Q: The site on this target, a polymerase beta nucleotidyltransferase domain-containing protein from Catenovulum, features a methionine set among aromatic rings and glutamates. How does the starting nanobody meet it?

Target: MTQQTIQKIIQLASNNQEIEIVWLYGSRARNTARQHSDYDIAIAYKTFYSEKIKSTERIQEQQLNWQDELGYDIKLSLIDINQVPIYLAFSVIAEGKVIHSANEYRLIKEEQRIMNQYEFANKSAG

Starting binder: QVQLVESGGGLVQVGGSLRLSCVVSGSDFSLALVGWYRQAPGKRREMVADIFPSGSTKYAGSVKGRFTISRDNAKKTSYLQMNNVKPEDTGVYYCRLLYRGTYWGQGTQVTVSS

Backbone model:
């Protein structure tokens, strides 16, 4: 069940050229998930929009489309890794799993961005 | 291909010291964020310490002042020096490497006894 759903998510991501990196995070990445736990998924998109509303609409539309493809017995939660607070983004890369990568250079750059922002946030806070 | 091997775990008396090592192969260690996590029986795995490529460090509040994380990029090794250990420090300690994905070692058991 869990592995079959993850494989379907990988397939959906592979069929969309705007999706560069996909992470599985949360309880399923930690292997502590229950049967009805969310599939917590983070995405790095190829195209950056200057308008925040366009980025928000994109991930929301993706959520609806993938939910339809996976069925409504599966609890799916998508985030855009570039649109979330730094502590959430850091938890994704620090404890999550890369399940799809169409651009290894982008993966390195996202990790560096998030690591650097997290490091600076910690210094500022204390 | 990427491998992390923890060592140095074992039995230690309350108030004692122990040094853990994590040797990394198959990755660009100097570019990676290295962390130590631990998991006690029946509890979630928790962050203990991180060391950034810059050398900056971050600690969980429960270990600050007692534990020290360090790295030796030439040996591709991270160390966790555990001083003044408490019973609460008992658990399996995992090394985590973050570079081009996230990788975990198999863990090393630390048991604190009175």
């Amino acid at each position: 069940m869990t592995q079959q759903t993850i494989q379907k998510i990988i397939q959906l991501a592979s069929n969309n050229q705007e999706i560069e990196i996909v992470w599985l995070y949360g309880s399923r990445a930690r292997n502590t998930a229950r049967q009805h736990s969310d599939y917590d998924i983070a995405i790095a998109y190829k195209t950056f929009y200057s308008e925040k509303i366009k980025s928000t609409e994109r991930i929301q539309e993706q959520q609806l489309n993938w939910q339809d493809e996976l069925g409504y017995d599966i609890k799916l939660s998508l985030i855009d890794i570039n649109q979330v607070p730094i502590y959430l983004a850091f938890s994704v890369i620090a404890e999550g799993k890369v399940i799809h990568s169409a651009n290894e250079y982008r993966l390195i750059k996202e990790e560096q961005r998030i690591m650097n922002q997290y490091e600076f946030a910690n210094k500022s806070a204390g | 291909q990427v491998q992390l091997v923890e060592s140095g775990g074992g039995l230690v008396q309350v108030g004692g010291s122990l040094r853990l090592s994590c040797v990394v192969s198959g990755s660009d260690f100097s570019l990676a964020l290295v962390g130590w996590y631990r998991q006690a029986p029946g509890k979630r795995r928790e962050m203990v310490a991180d060391i950034f490529p810059s050398g900056s460090t971050k600690y969980a509040g429960s270990v600050k002042g007692r534990f020290t994380i360090s790295r030796d990029n030439a040996k591709k090794t991270s160390y966790l020096q555990m001083n003044n250990v408490k019973p609460e420090d008992t658990g399996v300690y995992y090394c985590r490497l973050l570079y081009r994905g996230t990788y975990w070692g198999q863990g090393t058991q630390v048991t604190v006894s009175s």

A: That methionine is target Met115, and binder Leu33, Phe52 and Pro53 gather around it. CDR2 also hydrogen-bonds to target Glu119, while CDR3 reaches target Ile93, Ala94, Glu104 and Glu111. All structures here are modelled, and all effects on binding are computed from them rather than measured.

Q: The first round is F52L/G101R. Binder Phe52 lies against target Met115, Tyr118 and Glu119, and the Gly101 backbone bonds to target Glu111. What happens?

A: The calculation strongly disfavors the pair and finds no reliable pose. Losing the ring or crowding the glycine's position could each be responsible.

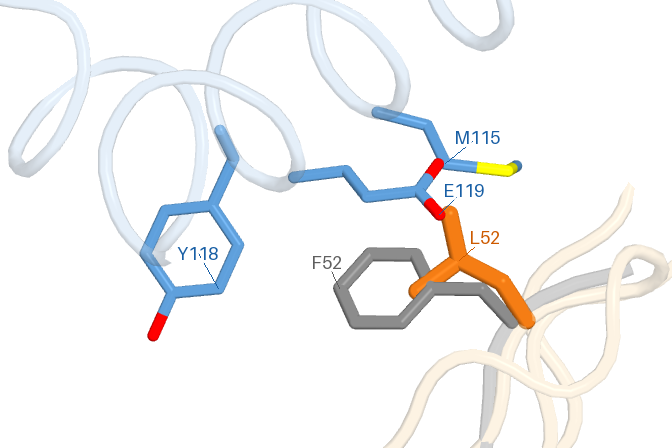
F52L laid onto the earlier pose, with the old side chain gray, the new one orange, and target Met115, Tyr118 and Glu119 blue. Dashes in these pictures mark polar contacts in a single prediction; the text counts only contacts that most of the models share.

Q: What about D50L/L98F? Binder Asp50 grazes target Phe90, and Leu98 rests on target Ile93 and Glu111.

A: This is also heavily disfavored, with no dependable placement. Phenylalanine may be too bulky there, though the lost aspartate could matter too.

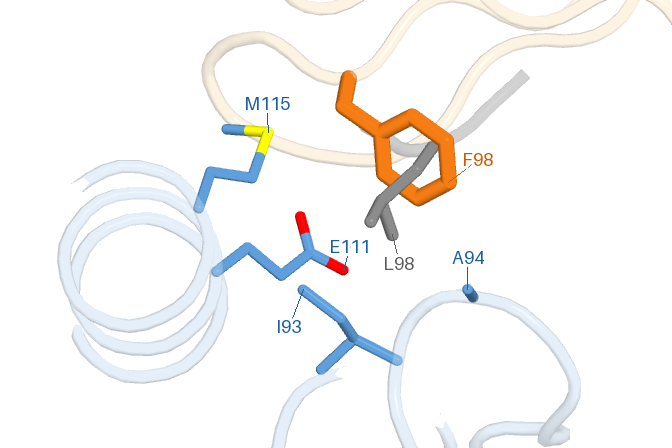
L98F beside target Ile93, Ala94, Glu111 and Met115.

Q: Next is L31G/R96K. Binder Leu31 brushes target Met115, while Arg96 leans on target Ala94 and hydrogen-bonds to its backbone.

A: The calculation favors it, and it becomes the running best. Gly31 and Lys96 only skim those same partners. Binder Tyr37 gains a hydrogen bond to target Glu95, and Leu98 reaches target Met115, but Phe52 leaves that methionine and Lys58 loses its bond to target Asn122. These trades do not clearly explain the gain, and neither mutation can be credited alone.

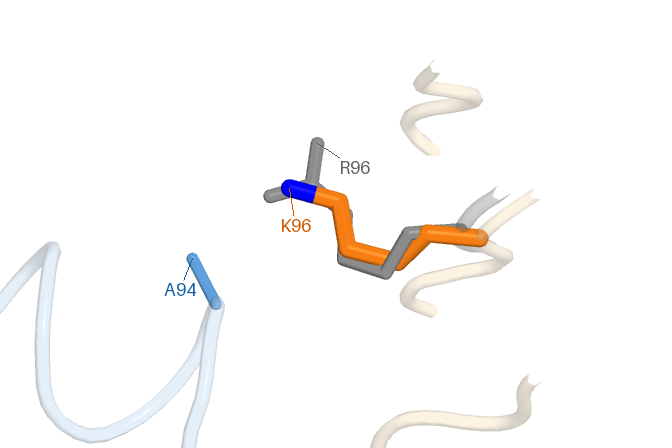
R96K beside target Ala94.

Q: From there, what does L98K do? The leucine now contacts target Ile93, Glu111 and Met115.

A: It is sharply disfavored, and no convincing pose emerges. Despite the nearby glutamate, burying a charge against isoleucine and methionine probably costs too much.

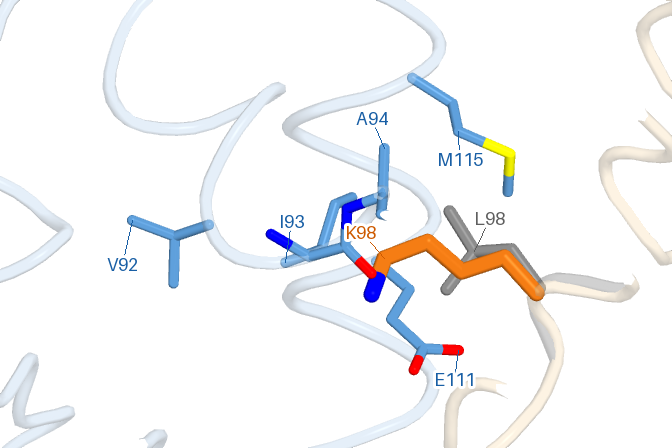
L98K laid onto the earlier pose, with target Val92, Ile93, Ala94, Glu111 and Met115.

Q: And L33V/F52G? Binder Leu33 covers target Phe90 and Met115, and Phe52 currently meets target Phe90, Tyr118 and Glu119.

A: The pair is disfavored by a wide margin and lacks a settled pose. Shrinking both side chains likely hollows out a hydrophobic cluster.

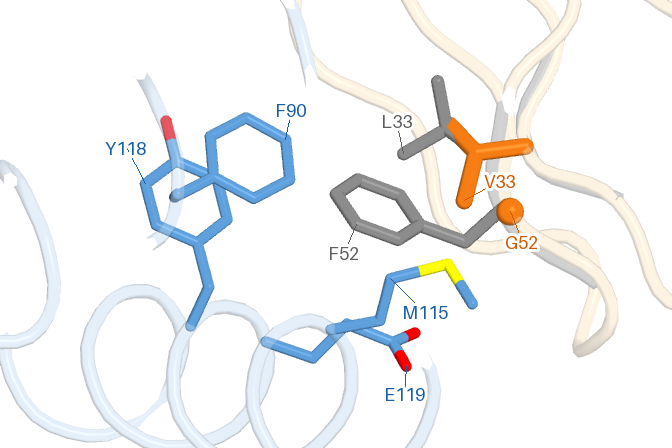
L33V/F52G laid onto the earlier pose, with target Phe90, Met115, Tyr118 and Glu119.

Q: L33Y/R100H changes that same leucine along with binder Arg100, which forms a salt bridge with target Glu104, lies on Ile108 and bonds through its backbone to Glu111.

A: The calculation strongly disfavors this and cannot place the binder reliably. Histidine is shorter than arginine and mostly neutral, so it may miss the glutamate, while tyrosine may overfill the leucine's space.

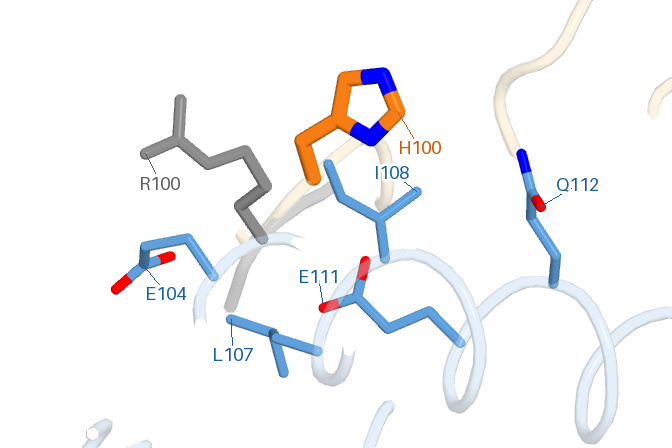
R100H among target Glu104, Leu107, Ile108, Glu111 and Gln112.

Q: How does L98I/Y99N fare? Binder Leu98 sits on target Ile93, Glu111 and Met115, while Tyr99 hardly reaches target Ile108 and Glu111.

A: The calculation is about indifferent, so neither mutation is kept. Ile98 holds the leucine's contacts and adds target Ala94, and Asn99 grazes target Glu111. Binder Ser56 and Lys58 gain hydrogen bonds to target Lys123 and Asn122, perhaps offsetting the loss of the Arg100 salt bridge.

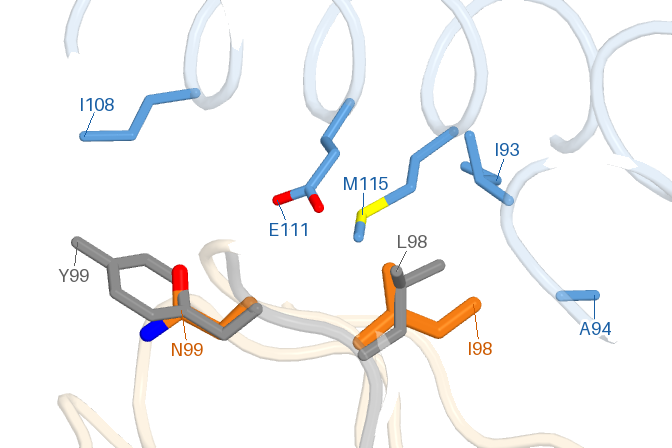
L98I/Y99N with target Ile93, Ala94, Ile108, Glu111 and Met115.

Q: Then comes D50Y, at the binder aspartate that just brushes target Phe90.

A: It is heavily disfavored. Tyr50 does settle against Phe90, and binder Lys58 and Lys96 gain hydrogen bonds while Tyr37 loses one. The contacts do not explain so large a drop; the aspartate may help shape the nanobody itself.

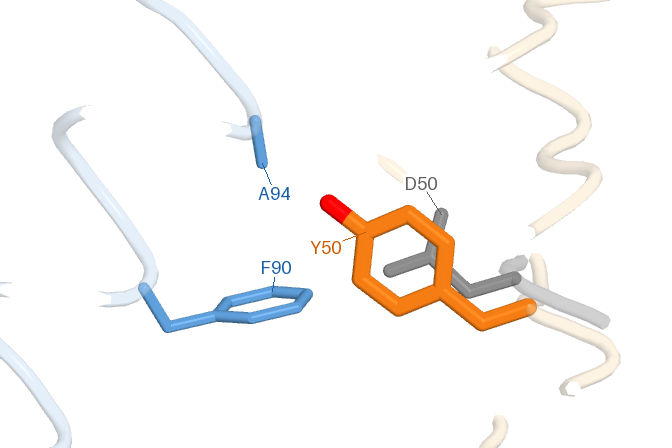
D50Y beside target Phe90 and Ala94.

Q: What of R100L, replacing the arginine that engages target Glu104, Ile108 and Glu111?

A: The calculation disfavors it severely. The binder adopts a different pose, with Leu100 against target Val84 and Pro85. This suggests the arginine's charge and reach help locate CDR3.

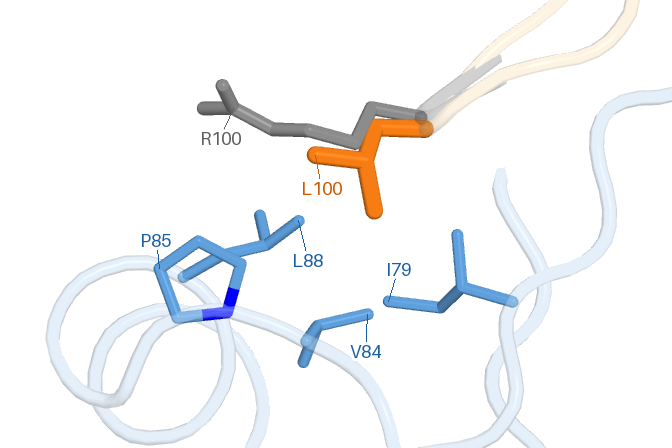
R100L with the old binder laid onto the new pose, near target Ile79, Val84, Pro85 and Leu88.

Q: The next round is F52L/K58R. Binder Phe52 meets target Phe90, Tyr118 and Glu119, and Lys58 also lies along that tyrosine.

A: It is strongly disfavored, without a trustworthy pose. Leucine may be a poor substitute for a broad, flat ring, but F52L is never tested alone.

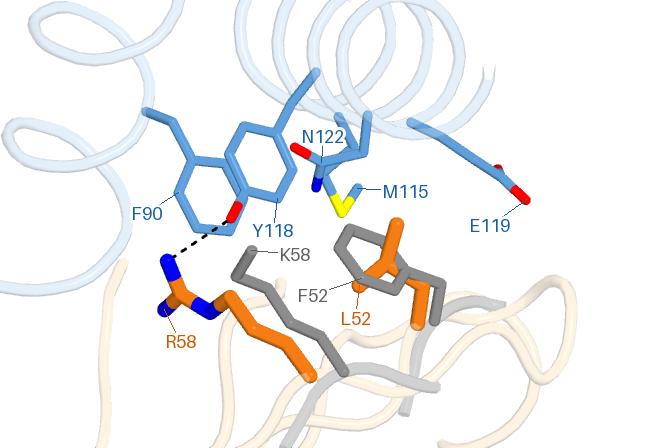
F52L/K58R with target Phe90, Met115, Tyr118, Glu119 and Asn122.

Q: F52W/P53V enlarges that ring and replaces binder Pro53, which lightly touches target Met115. What follows?

A: Again the pair is heavily disfavored and the placement uncertain. Tryptophan could be too large, or CDR2 could depend on proline's rigidity.

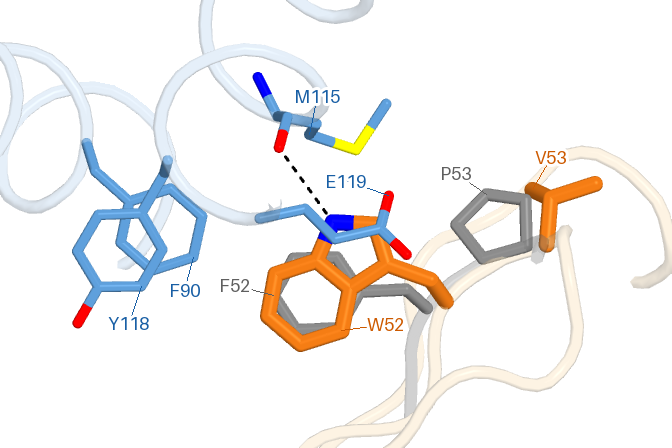
F52W/P53V with target Phe90, Met115, Tyr118 and Glu119.

Q: And K96R/L98I? Binder Lys96 only skims target Ala94, and Leu98 contacts target Ile93, Glu111 and Met115.

A: Favored by the calculation, this becomes the running best. Arg96 regains its packing and backbone hydrogen bond at target Ala94, and Ile98 rests on target Ile93 and Glu111. Target Glu95 gains a salt bridge with binder Arg45 and contact with binder Trp104, but loses its bond to Tyr37. Binder Lys58 again bonds to target Asn122. Arginine's reach plausibly helps, although the two mutations may act together.

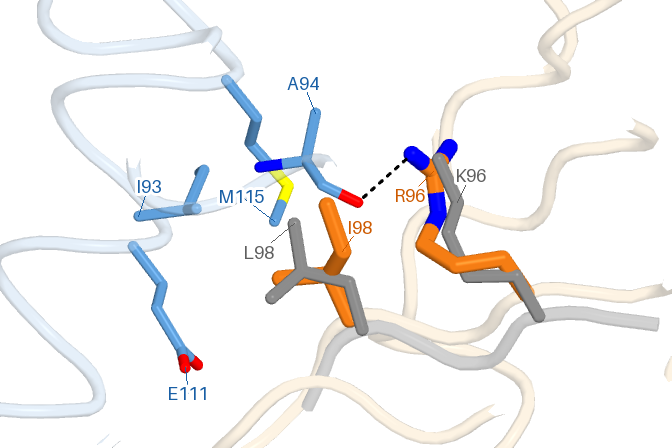
K96R/L98I with target Ile93, Ala94, Glu111 and Met115.

Q: On that design, what does L33Y/F52Y do? Binder Leu33 covers target Phe90 and Met115, and Phe52 covers target Met115, Tyr118 and Glu119.

A: The calculation sharply disfavors it and yields no firm pose. Extra bulk and hydroxyl groups may suit this close, greasy patch poorly.

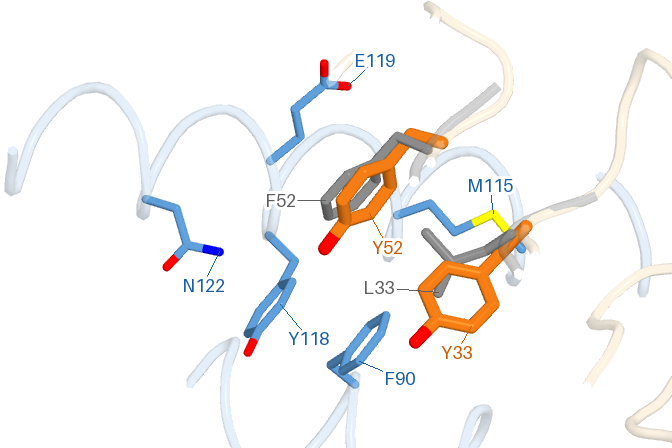
L33Y/F52Y with target Phe90, Met115, Tyr118, Glu119 and Asn122.

Q: Now G101R comes alone, at the glycine whose backbone bonds to target Glu111.

A: Even alone it is strongly disfavored, leaving no reliable pose. The loop probably needs glycine's small size or backbone freedom to approach the glutamate, and an opposite charge does not compensate.

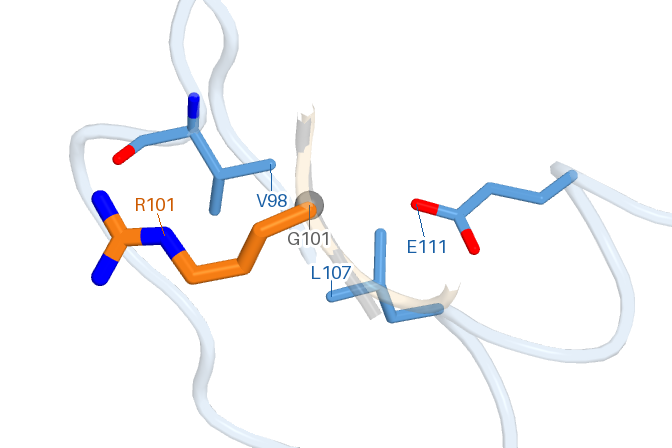
G101R laid onto the earlier pose, with target Val98, Leu107 and Glu111.

Q: How about I98Y, where the isoleucine rests on target Ile93 and Glu111?

A: It is disfavored by a large margin, with no clear placement. Together with the earlier phenylalanine and lysine variants, this suggests a space suited to a medium aliphatic side chain.

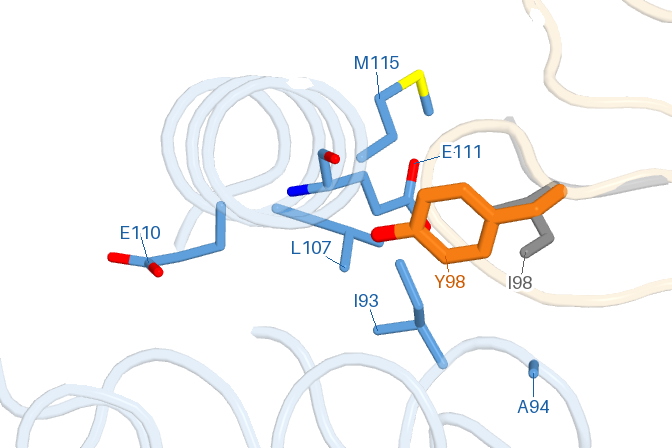
I98Y laid onto the earlier pose, with target Ile93, Ala94, Leu107, Glu110, Glu111 and Met115.

Q: R96E reverses the charge of the arginine bonded to the backbone of target Ala94. What is predicted?

A: The calculation heavily disfavors it, and the pose is unresolved. Glutamate cannot donate a hydrogen bond to a backbone carbonyl, and nearby target Glu95 may repel it.

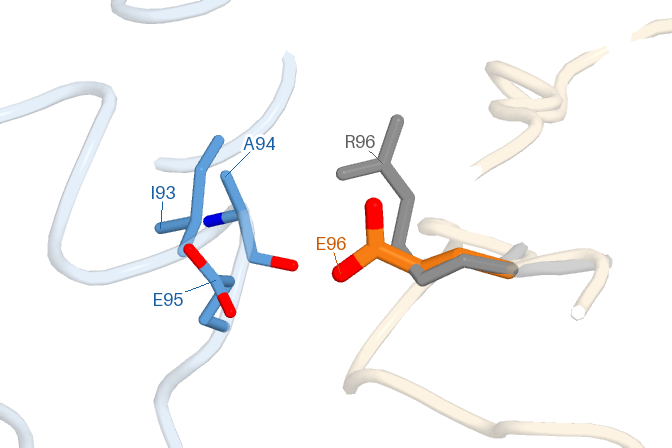
R96E laid onto the earlier pose, with target Ile93, Ala94 and Glu95.

Q: And K58N? Binder Lys58 lies against target Tyr118 and Asn122, hydrogen-bonding to the latter.

A: This mutation is favored by the calculation and joins the running best. Asn58 only grazes both residues, so the contacts do not explain the gain. One possibility is that confining a long, charged lysine costs more than its contacts return.

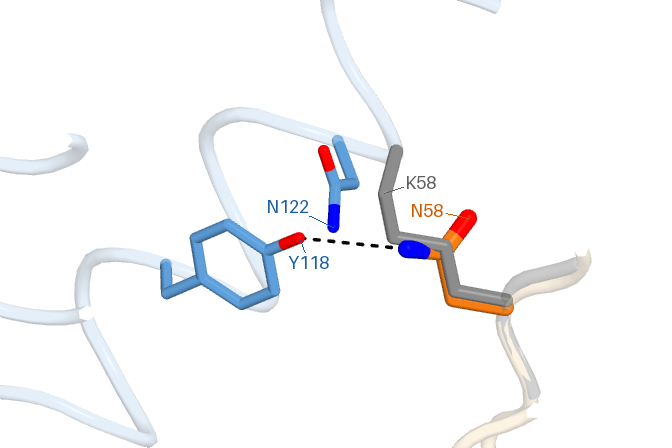
K58N beside target Tyr118 and Asn122.

Q: What does D50Q/P53F do? Binder Asp50 brushes target Phe90 and Tyr118, and Pro53 sits against target Met115.

A: It is strongly disfavored, with no dependable pose. Either larger side chain might crowd the interface, and losing the proline might loosen CDR2.

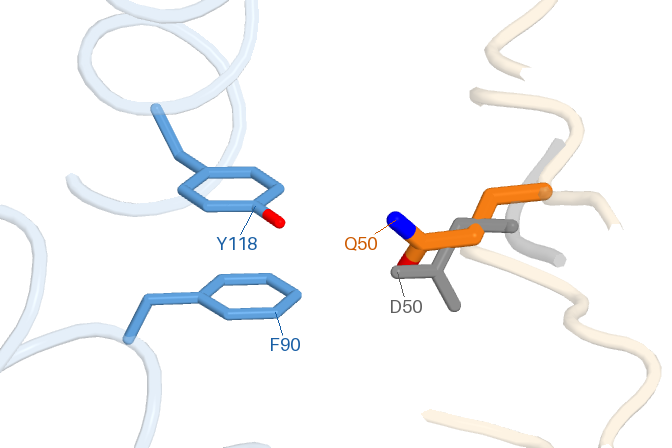
D50Q beside target Phe90 and Tyr118.

Q: Which design comes out best overall?

A: The one carrying L31G/K58N/L98I, with binder Arg96 restored. The calculation strongly favors it over the start and models its interface with confidence.

Final binder: QVQLVESGGGLVQVGGSLRLSCVVSGSDFSGALVGWYRQAPGKRREMVADIFPSGSTNYAGSVKGRFTISRDNAKKTSYLQMNNVKPEDTGVYYCRLIYRGTYWGQGTQVTVSS

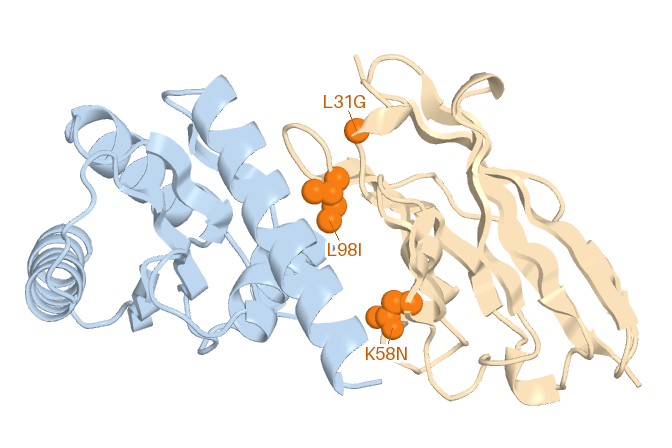
The whole final complex, with the target pale blue, the binder pale orange and the side chains of L31G/K58N/L98I as orange spheres.

Q: So what does this target want from a binder?

A: The predictions favor a closely fitted hydrophobic center: binder Leu33, Phe52 and Pro53 around target Met115, and isoleucine or leucine at binder position 98 against target Ile93.

Around it, they favor positive charges and hydrogen-bonding groups. Binder Arg100 and Arg45 pair with target Glu104 and Glu95, binder Arg96 and Thr102 bond to the target backbone, and binder Ser54 and Ser56 meet target Glu119. They also favor keeping binder Gly101 beside target Glu111, and asparagine over lysine at binder position 58.

On the binder, they disfavor rings or lysine at 98, an acid at 96, leucine at 100 and arginine at 101. Every variant that alters Asp50 or the cluster at 33, 52 and 53 is disfavored too, although the cluster's mutations are only seen in pairs.